A nanobody against a helical face of a DUF1330 protein

A histidine sits on a helix of the DUF1330 domain-containing protein from a Gammaproteobacteria bacterium, offering a ring that can both stack and form hydrogen bonds. Around it lie charged helical side chains and a hydrophobic patch that extends onto nearby strands. The binder is a 123-residue nanobody, numbered sequentially rather than by an antibody scheme.

Target sequence: MSAYIICDVQVKDRDYLQQYLDLSVHTLKPYGGQFLAQAGDLEIIEGDWKPGVLVIAEFPSMGKARAWYESVEYSKALKVKPLALSRNMILVDGVHRHQPP

Starting nanobody: QVKLEESGGGSVQAGGSLRLSCAASGHIYSILSMGWFRQVPGKEREGVARISSGGGITWYADSVRDRFTISQDNAKNTVYLQMNSLKLEDTAIYYCTLLYRPGPNLWGFEEVWGQGTQVTVSS

The two are predicted to dock like this:
């Protein structure tokens, strides 16, 4: 089972971005998080959405993703975030699959 | 090619202590964090401890909190794990991990793992 954090990021400042990433990226793995996409090349196939930097992270569950976001470790990165970037960020539950015996 | 060399593993009686070391070498633009996972054969790897490159942020698994201490020597690109009050359930292969940037792209980062070092705790 999986849950997904999806962020559309607009970068404000390179030095604060580096500081934010140094504080934030390593905080996911203890909660089972891993990046599926981070600033990859984007191709707009259709529609009017023009994202900045797109980030997708996978967690084992909605609960694990919330625990990460609310963690003391990540909270330190959140103090720098407003200087580094703005974003739209969602958490979405993934498809639950029954694994056969 | 970036490489990690772990050392300091071995056998110890329950209640004893060991100190693990892990040194990173190779072309590294910057380090984000270093840490350890462990694995008991037949089980999934589990995180043990992790430290940011500046030393300001540490994380510990609940099972090792207050018994293990992670620290670093940035001049040597080296991380240490002090393991005190060892228990039988701490027996595992311990893997060092490094999260680093190979170049100036701030979004480009890679993770590498060491070969592992055995820690065996006996009664």
């Amino acid at each position: 089972m999986s849950a997904y954090i999806i962020c559309d990021v607009q970068v404000k400042d390179r030095d604060y971005l580096q500081q934010y990433l140094d504080l934030s990226v390593h905080t996911l793995k203890p909660y089972g998080g891993q990046f599926l996409a981070q600033a990859g090349d984007l191709e707009i196939i259709e529609g009017d959405w023009k994202p900045g930097v797109l980030v997708i992270a996978e967690f084992p569950s909605m609960g694990k993703a919330r625990a990460w976001y609310e963690s003391v470790e990540y909270s330190k990165a959140l103090k720098v975030k407003p200087l580094a970037l703005s974003r739209n960020m969602i958490l979405v539950d993934g498809v639950h699959r029954h694994q056969p015996p | 090619q970036v490489k990690l060399e772990e050392s300091g593993g071995g056998s110890v009686q329950a209640g004893g202590s060991l100190r693990l070391s892990c040194a990173a070498s190779g072309h590294i633009y910057s380090i984000l964090s270093m840490g350890w996972f462990r694995q008991v054969p037949g089980k999934e790897r589990e995180g043990v401890a992790r430290i940011s490159s500046g030393g300001g942020i540490t994380w510990y698994a609940d099972s090792v909190r207050d018994r293990f201490t992670i620290s670093q020597d940035n001049a040597k690109n080296t991380v240490y794990l002090q393991m005190n009050s060892l228990k039988l359930e701490d027996t595992a292969i311990y893997y060092c991990t490094l999260l680093y940037r190979p170049g100036p792209n701030l979004w480009g980062f890679e993770e590498v793992w060491g070969q592992g070092t055995q820690v065996t705790v006996s009664s």

All structures and outcomes here are computational predictions, judged at the interface, and none is measured. Each trial makes replacements in the parent, the best nanobody so far, and is compared with it.

Trial 1 makes the replacement R50D in CDR2, where the arginine rests against that histidine, target H26. Predicted affinity increases, and the variant becomes the parent. D50 hydrogen bonds to H26, the backbones of binder W107 and F109 bond to target Q38, and binder W113 reaches target K29. A short acid may suit the neighborhood of a histidine and a lysine better than a long cation.

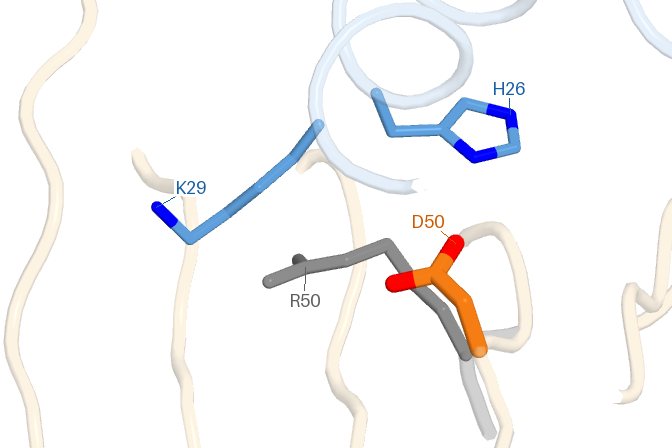
R50D beside target H26 and K29, with the old side chain gray, the new one orange and target residues blue. Each close-up shows one of several predicted models, with close polar atoms joined by dashes; the text counts only contacts that most of the models share.

Trial 2 tests F109M in CDR3. The phenylalanine lies against target V25, F35 and Q38, with a backbone hydrogen bond to Q38. The variant scores far below the parent. Methionine still touches V25 and Q38 but loses F35 and the bond, suggesting that a flexible chain cannot stand in for the ring.

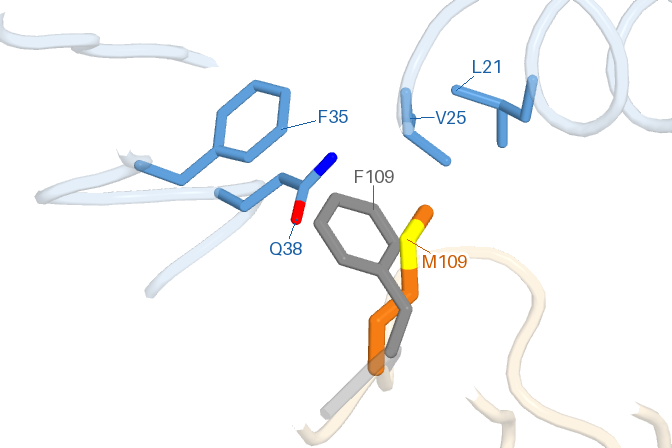
F109M with target L21, V25, F35 and Q38.

In trial 3, W59H replaces a CDR2 tryptophan that contacts target P30 and E73. This is computed to be strongly unfavorable. No reliable binding arrangement emerges, so there are no contacts from which to read a cause.

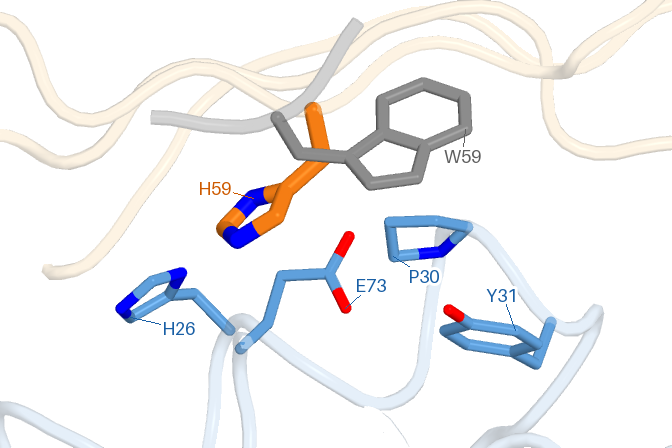
W59H with target H26, P30, Y31 and E73.

Trial 4 replaces the same tryptophan with valine, W59V. Predicted affinity decreases. Valine keeps P30 and E73 and adds target H26 and T27, yet the hydrogen bonds from binder D50 to H26 and binder W107 to target Q38 disappear. The added contacts may come at the cost of shifting the rest of the interface.

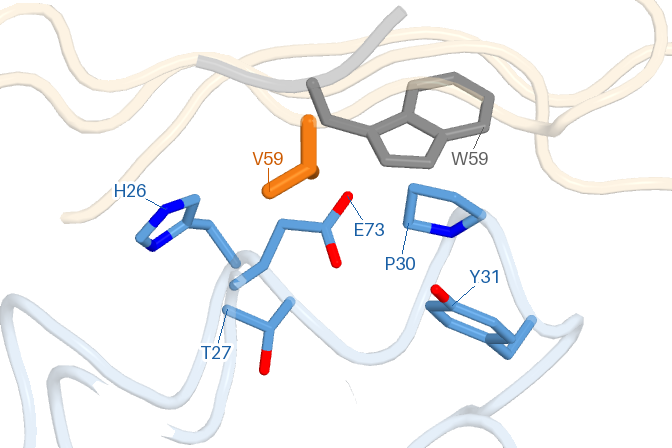
W59V with target H26, T27, P30, Y31 and E73.

Trial 5 introduces S52H at a CDR2 serine touching target H26. The variant underperforms badly in silico. The new ring contacts target D22 and H26 and bonds to the D22 backbone, but binder I57 leaves H26 and binder W107 loses its bond to target Q38. Histidine probably crowds a space suited to a small residue.

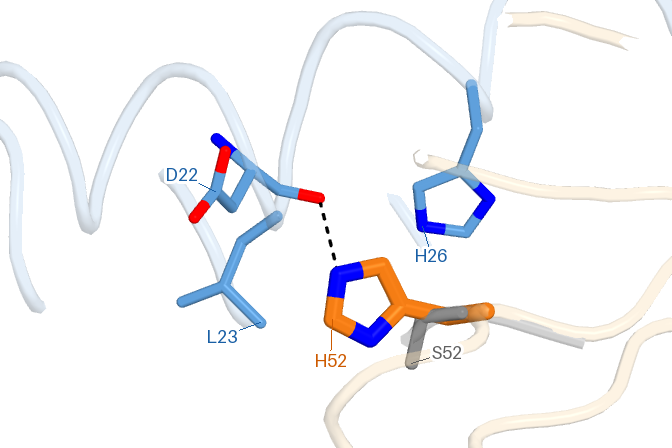
S52H with target D22, L23 and H26.

Trial 6, L99R, changes a CDR3 leucine seated on target V25 and H26. Predicted affinity falls sharply, and the model cannot place the nanobody with confidence. A positive charge is plausibly costly against a valine and close to target K29.

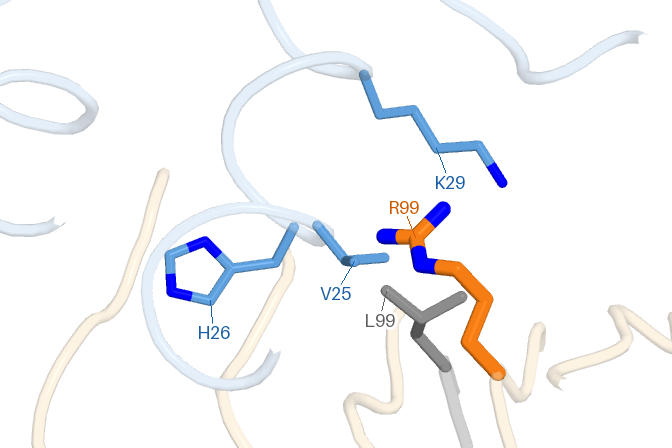
L99R with target V25, H26 and K29.

Trial 7 makes I57H in CDR2, where isoleucine spans target L23, H26, E73 and K76. The design scores below the parent. Histidine retains only K76, and farther away binder F109 exchanges target F35 for L21. The branched hydrocarbon seems to fit between these helical side chains better than a flat, polar ring.

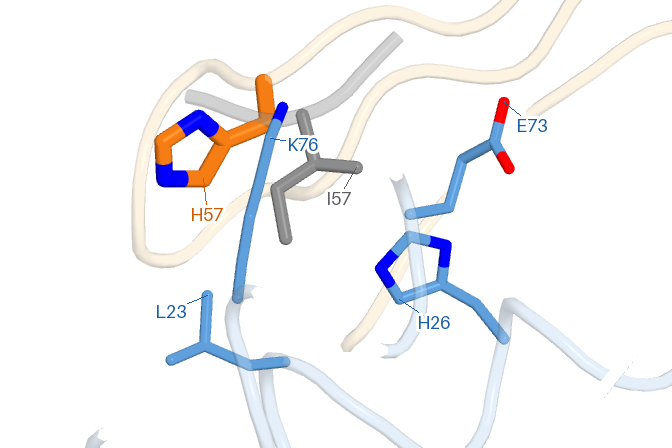
I57H with target L23, H26, E73 and K76.

Trial 8 combines L32M/S33A/L99F. In CDR1, L32 touches target V25 and S33 touches target H26, while L99 meets both. The combination is computed to be favorable and becomes the parent. M32 extends to target L21 and D22, while A33 and F99 keep their predecessors' partners. Binder D50 now also leans on H26, as binder S52 and I57 withdraw from it. Fuller nonpolar coverage of the helix may explain the gain, though no single replacement can be credited.

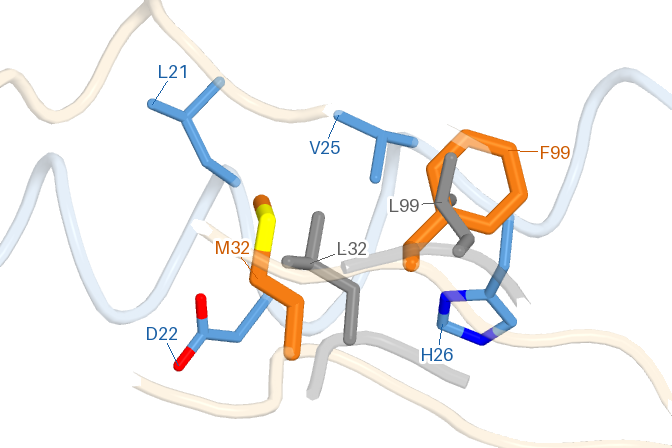
L32M and L99F with target L21, D22, V25 and H26.

Trial 9 alters CDR3 with L106E/F109I/E111D. L106 contacts target R14, L17 and Q18, F109 covers target V25, F35 and Q38, and E111 forms a salt bridge with target K29. The variant scores far below the parent and has no dependable docked structure. Charging a nonpolar contact, removing a ring and shortening an acid could each contribute.

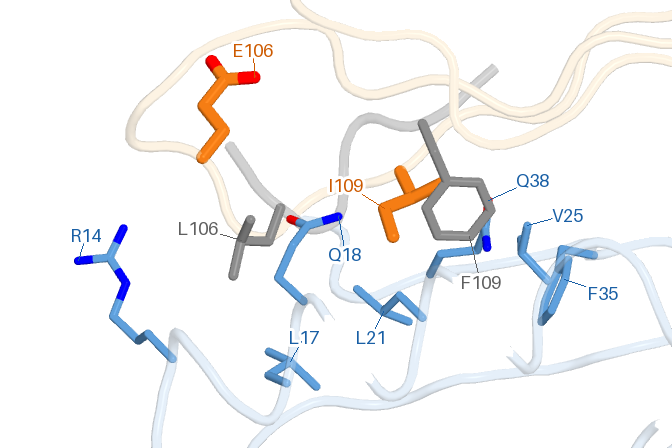
F109I and L106E with target R14, L17, Q18, L21, V25, F35 and Q38.

Trial 10 tests W59N. In the current parent, the tryptophan lies against target E73 and hydrogen bonds to it. Predicted affinity increases, and N59 is carried forward. Asparagine stays against E73 and forms a hydrogen bond to target K76. Its amide may reach the lysine in a way that histidine and valine did not, although those were tested in an earlier parent.

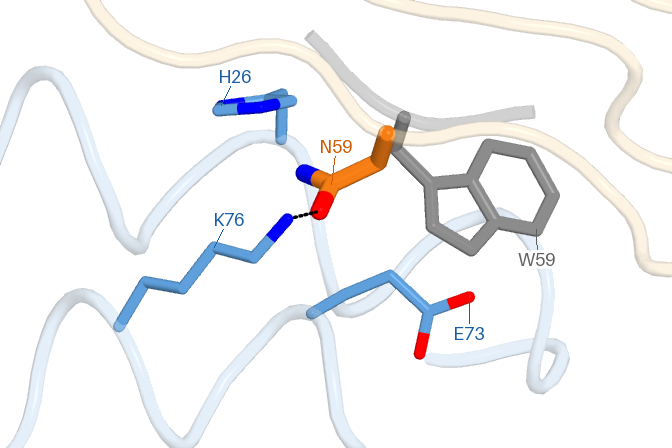
W59N with target H26, E73 and K76.

Trial 11 restores arginine with D50R, replacing an aspartate that touches and hydrogen bonds to target H26. The reversal is computed to be unfavorable. Arginine makes both kinds of contact too, while binder W107 loses target V55. The hydrogen bond alone therefore cannot explain the preference for aspartate, which may instead reflect size or charge.

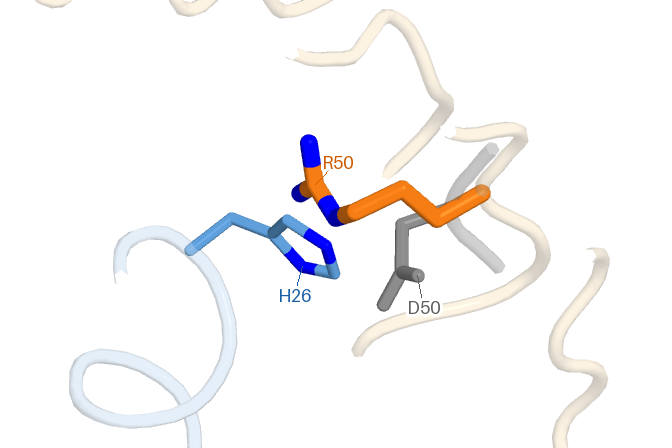
D50R with target H26.

Trial 12 makes F99M/L106F/G108E. F99 covers target V25 and H26, L106 meets target R14, L17 and Q18, and G108 only grazes target Q38. Predicted affinity drops steeply, and the placement of the nanobody becomes uncertain. The loop may need glycine's flexibility or small size, but the three effects cannot be separated.

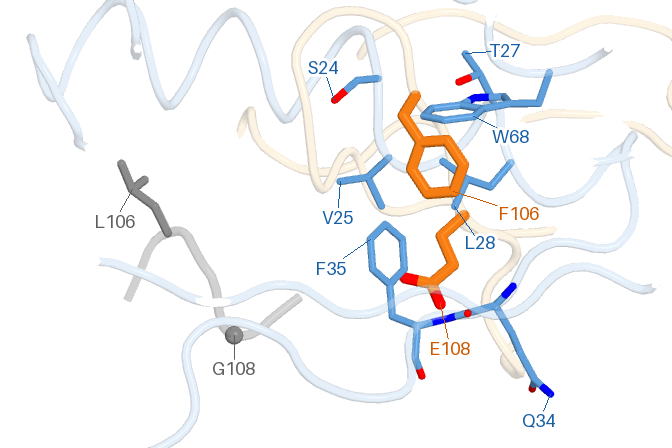
L106F and G108E laid onto the parent's pose, with target S24, V25, T27, L28, Q34, F35 and W68.

In trial 13, P104V replaces a CDR3 proline whose backbone hydrogen bonds to target R14. The variant greatly underperforms in silico and yields no trustworthy complex. Valine could in principle make the same backbone bond, so its branched side chain may instead disturb the loop's shape.

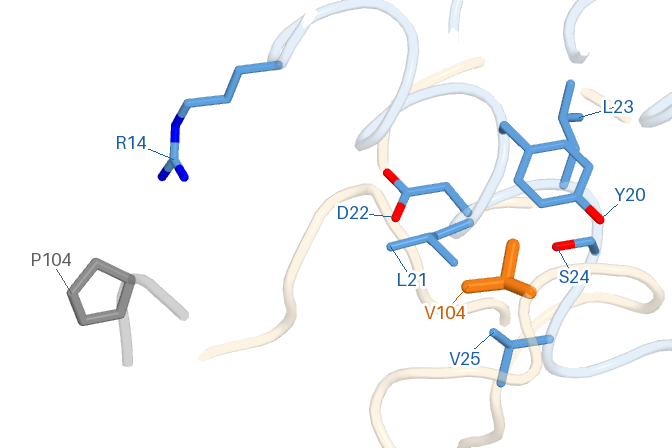
P104V laid onto the parent's pose, with target R14, Y20, L21, D22, L23, S24 and V25.

Trial 14, M32Y, changes the methionine lying along target L21, D22 and V25. This is computed to be highly unfavorable, with no settled binding mode. Leucine and methionine are both accommodated here, so the rigid, larger tyrosine may simply not fit.

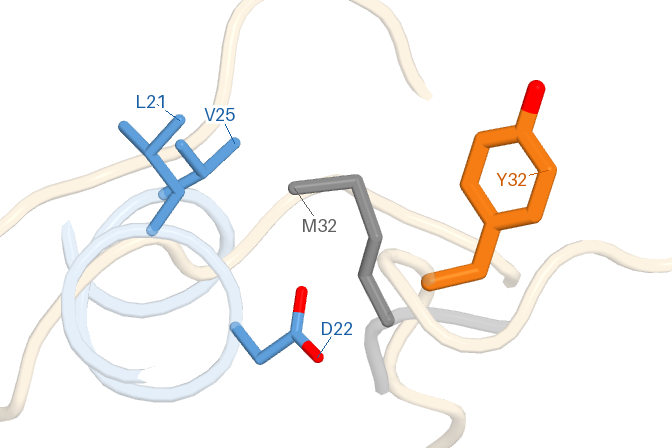
M32Y laid onto the parent's pose, with target L21, D22 and V25.

Trial 15 combines S53T/N59H/R101K. Binder S53 hydrogen bonds to target D22, R101 forms a salt bridge with that same acid, and N59 engages target E73 and K76. The design scores far below the parent. T53 has no consistent partner, K101 only brushes target Q18 and D22, and H59 contacts target V72 and E73 without the K76 bond. Binder P104 also loses its bond to target R14. Together, these modest chemical changes appear to undo much of the polar network.

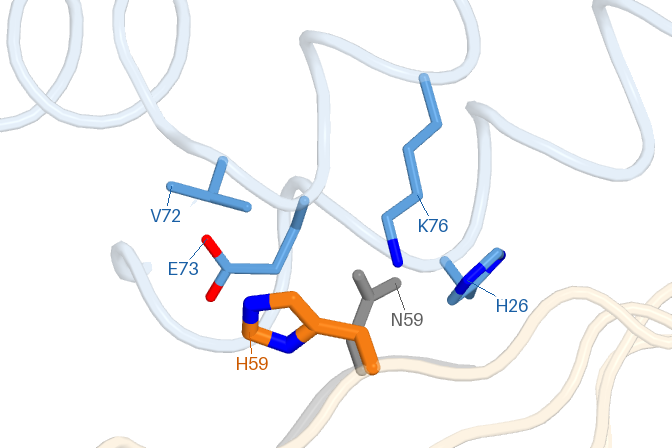
N59H with target H26, V72, E73 and K76.

Trial 16 makes D50Y/N59S/F99Q, at residues that respectively bond to target H26, bond to target K76, and cover target V25 and H26. Predicted affinity decreases. Y50 touches H26 without a hydrogen bond, S59 makes only marginal contacts, and Q99 keeps H26 but loses V25. Any of these losses could contribute.

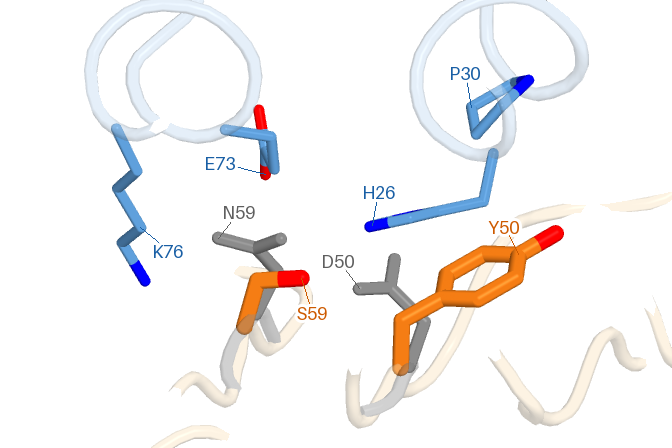
N59S and D50Y with target H26, P30, E73 and K76.

Trial 17 tests R101Y/P104N/L106F. R101 pairs with target D22, the P104 backbone bonds to target R14, and L106 contacts target R14, L17 and Q18. The variant scores about level with the parent, which is retained. Y101 hydrogen bonds to D22 and the Q18 backbone and lies against Q18 and target L21. N104 preserves the R14 bond, while F106 keeps R14 and Q18 but loses L17. Gains and losses may cancel, and in this combination neither the salt bridge nor the proline is indispensable.

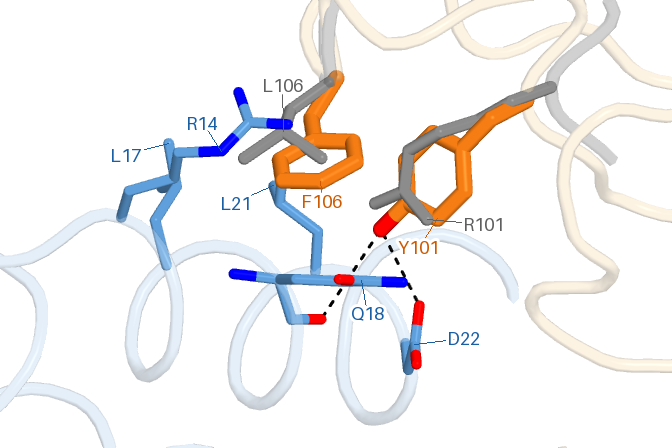
L106F and R101Y with target R14, L17, Q18, L21 and D22.

Trial 18 makes F99L/L106W/F109A. F99 contacts target V25 and H26, L106 contacts target R14, L17 and Q18, and F109 contacts target V25, F35 and Q38. Predicted affinity decreases greatly, and no credible arrangement is found. Losing the ring at 109 is a reasonable suspect, given trial 2, but the other replacements may share the blame.

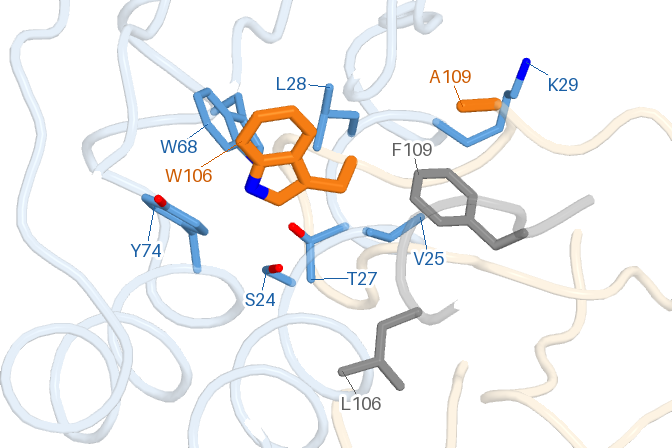
L106W and F109A laid onto the parent's pose, with target S24, V25, T27, L28, K29, W68 and Y74.

Trial 19 combines S53G/N59S/P104Q, at residues that hydrogen bond to target D22, K76 and R14, respectively. The variant underperforms severely in silico, and its position on the target is unresolved. Weakening polar anchors in CDR2 while altering the CDR3 loop may be too much at once.

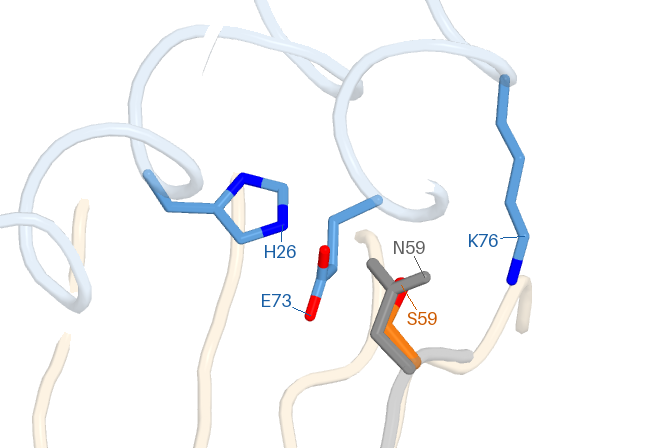
N59S laid onto the parent's pose, with target H26, E73 and K76.

The best design overall is the parent established in trial 10, carrying L32M/S33A/R50D/W59N/L99F. It scores far above the starting nanobody, and its interface is predicted with confidence.

Final nanobody: QVKLEESGGGSVQAGGSLRLSCAASGHIYSIMAMGWFRQVPGKEREGVADISSGGGITNYADSVRDRFTISQDNAKNTVYLQMNSLKLEDTAIYYCTLFYRPGPNLWGFEEVWGQGTQVTVSS

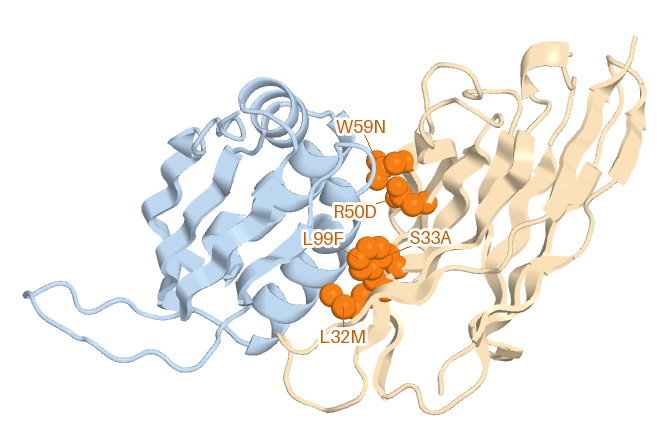
The final complex, with the target pale blue, the nanobody pale orange and the side chains that differ from the start as orange spheres.

The predictions favor a binder that surrounds target V25 and H26 with close-fitting, mostly nonpolar side chains: methionine at 32, alanine at 33 and phenylalanine at 99, together with a short acid at 50 that bonds to H26. They favor keeping phenylalanine at 109, against target V25, F35 and Q38, and isoleucine at 57, against target L23 and K76. Binder W107 covers target L17, L21, A39, V53 and V55, although its importance is never tested by replacement.

Around this core, the favored design gives the target's charges polar partners: S53 and R101 for D22, N59 for K76, E111 for K29, and the backbone at 104 for R14. Positions 101, 104 and 106 show some latitude when changed together. The computed results argue against rings at 32 or 52, arginine at 50 or 99, histidine at 57 or 59, valine at 59 or 104, and giving up the aromatic ring at 109.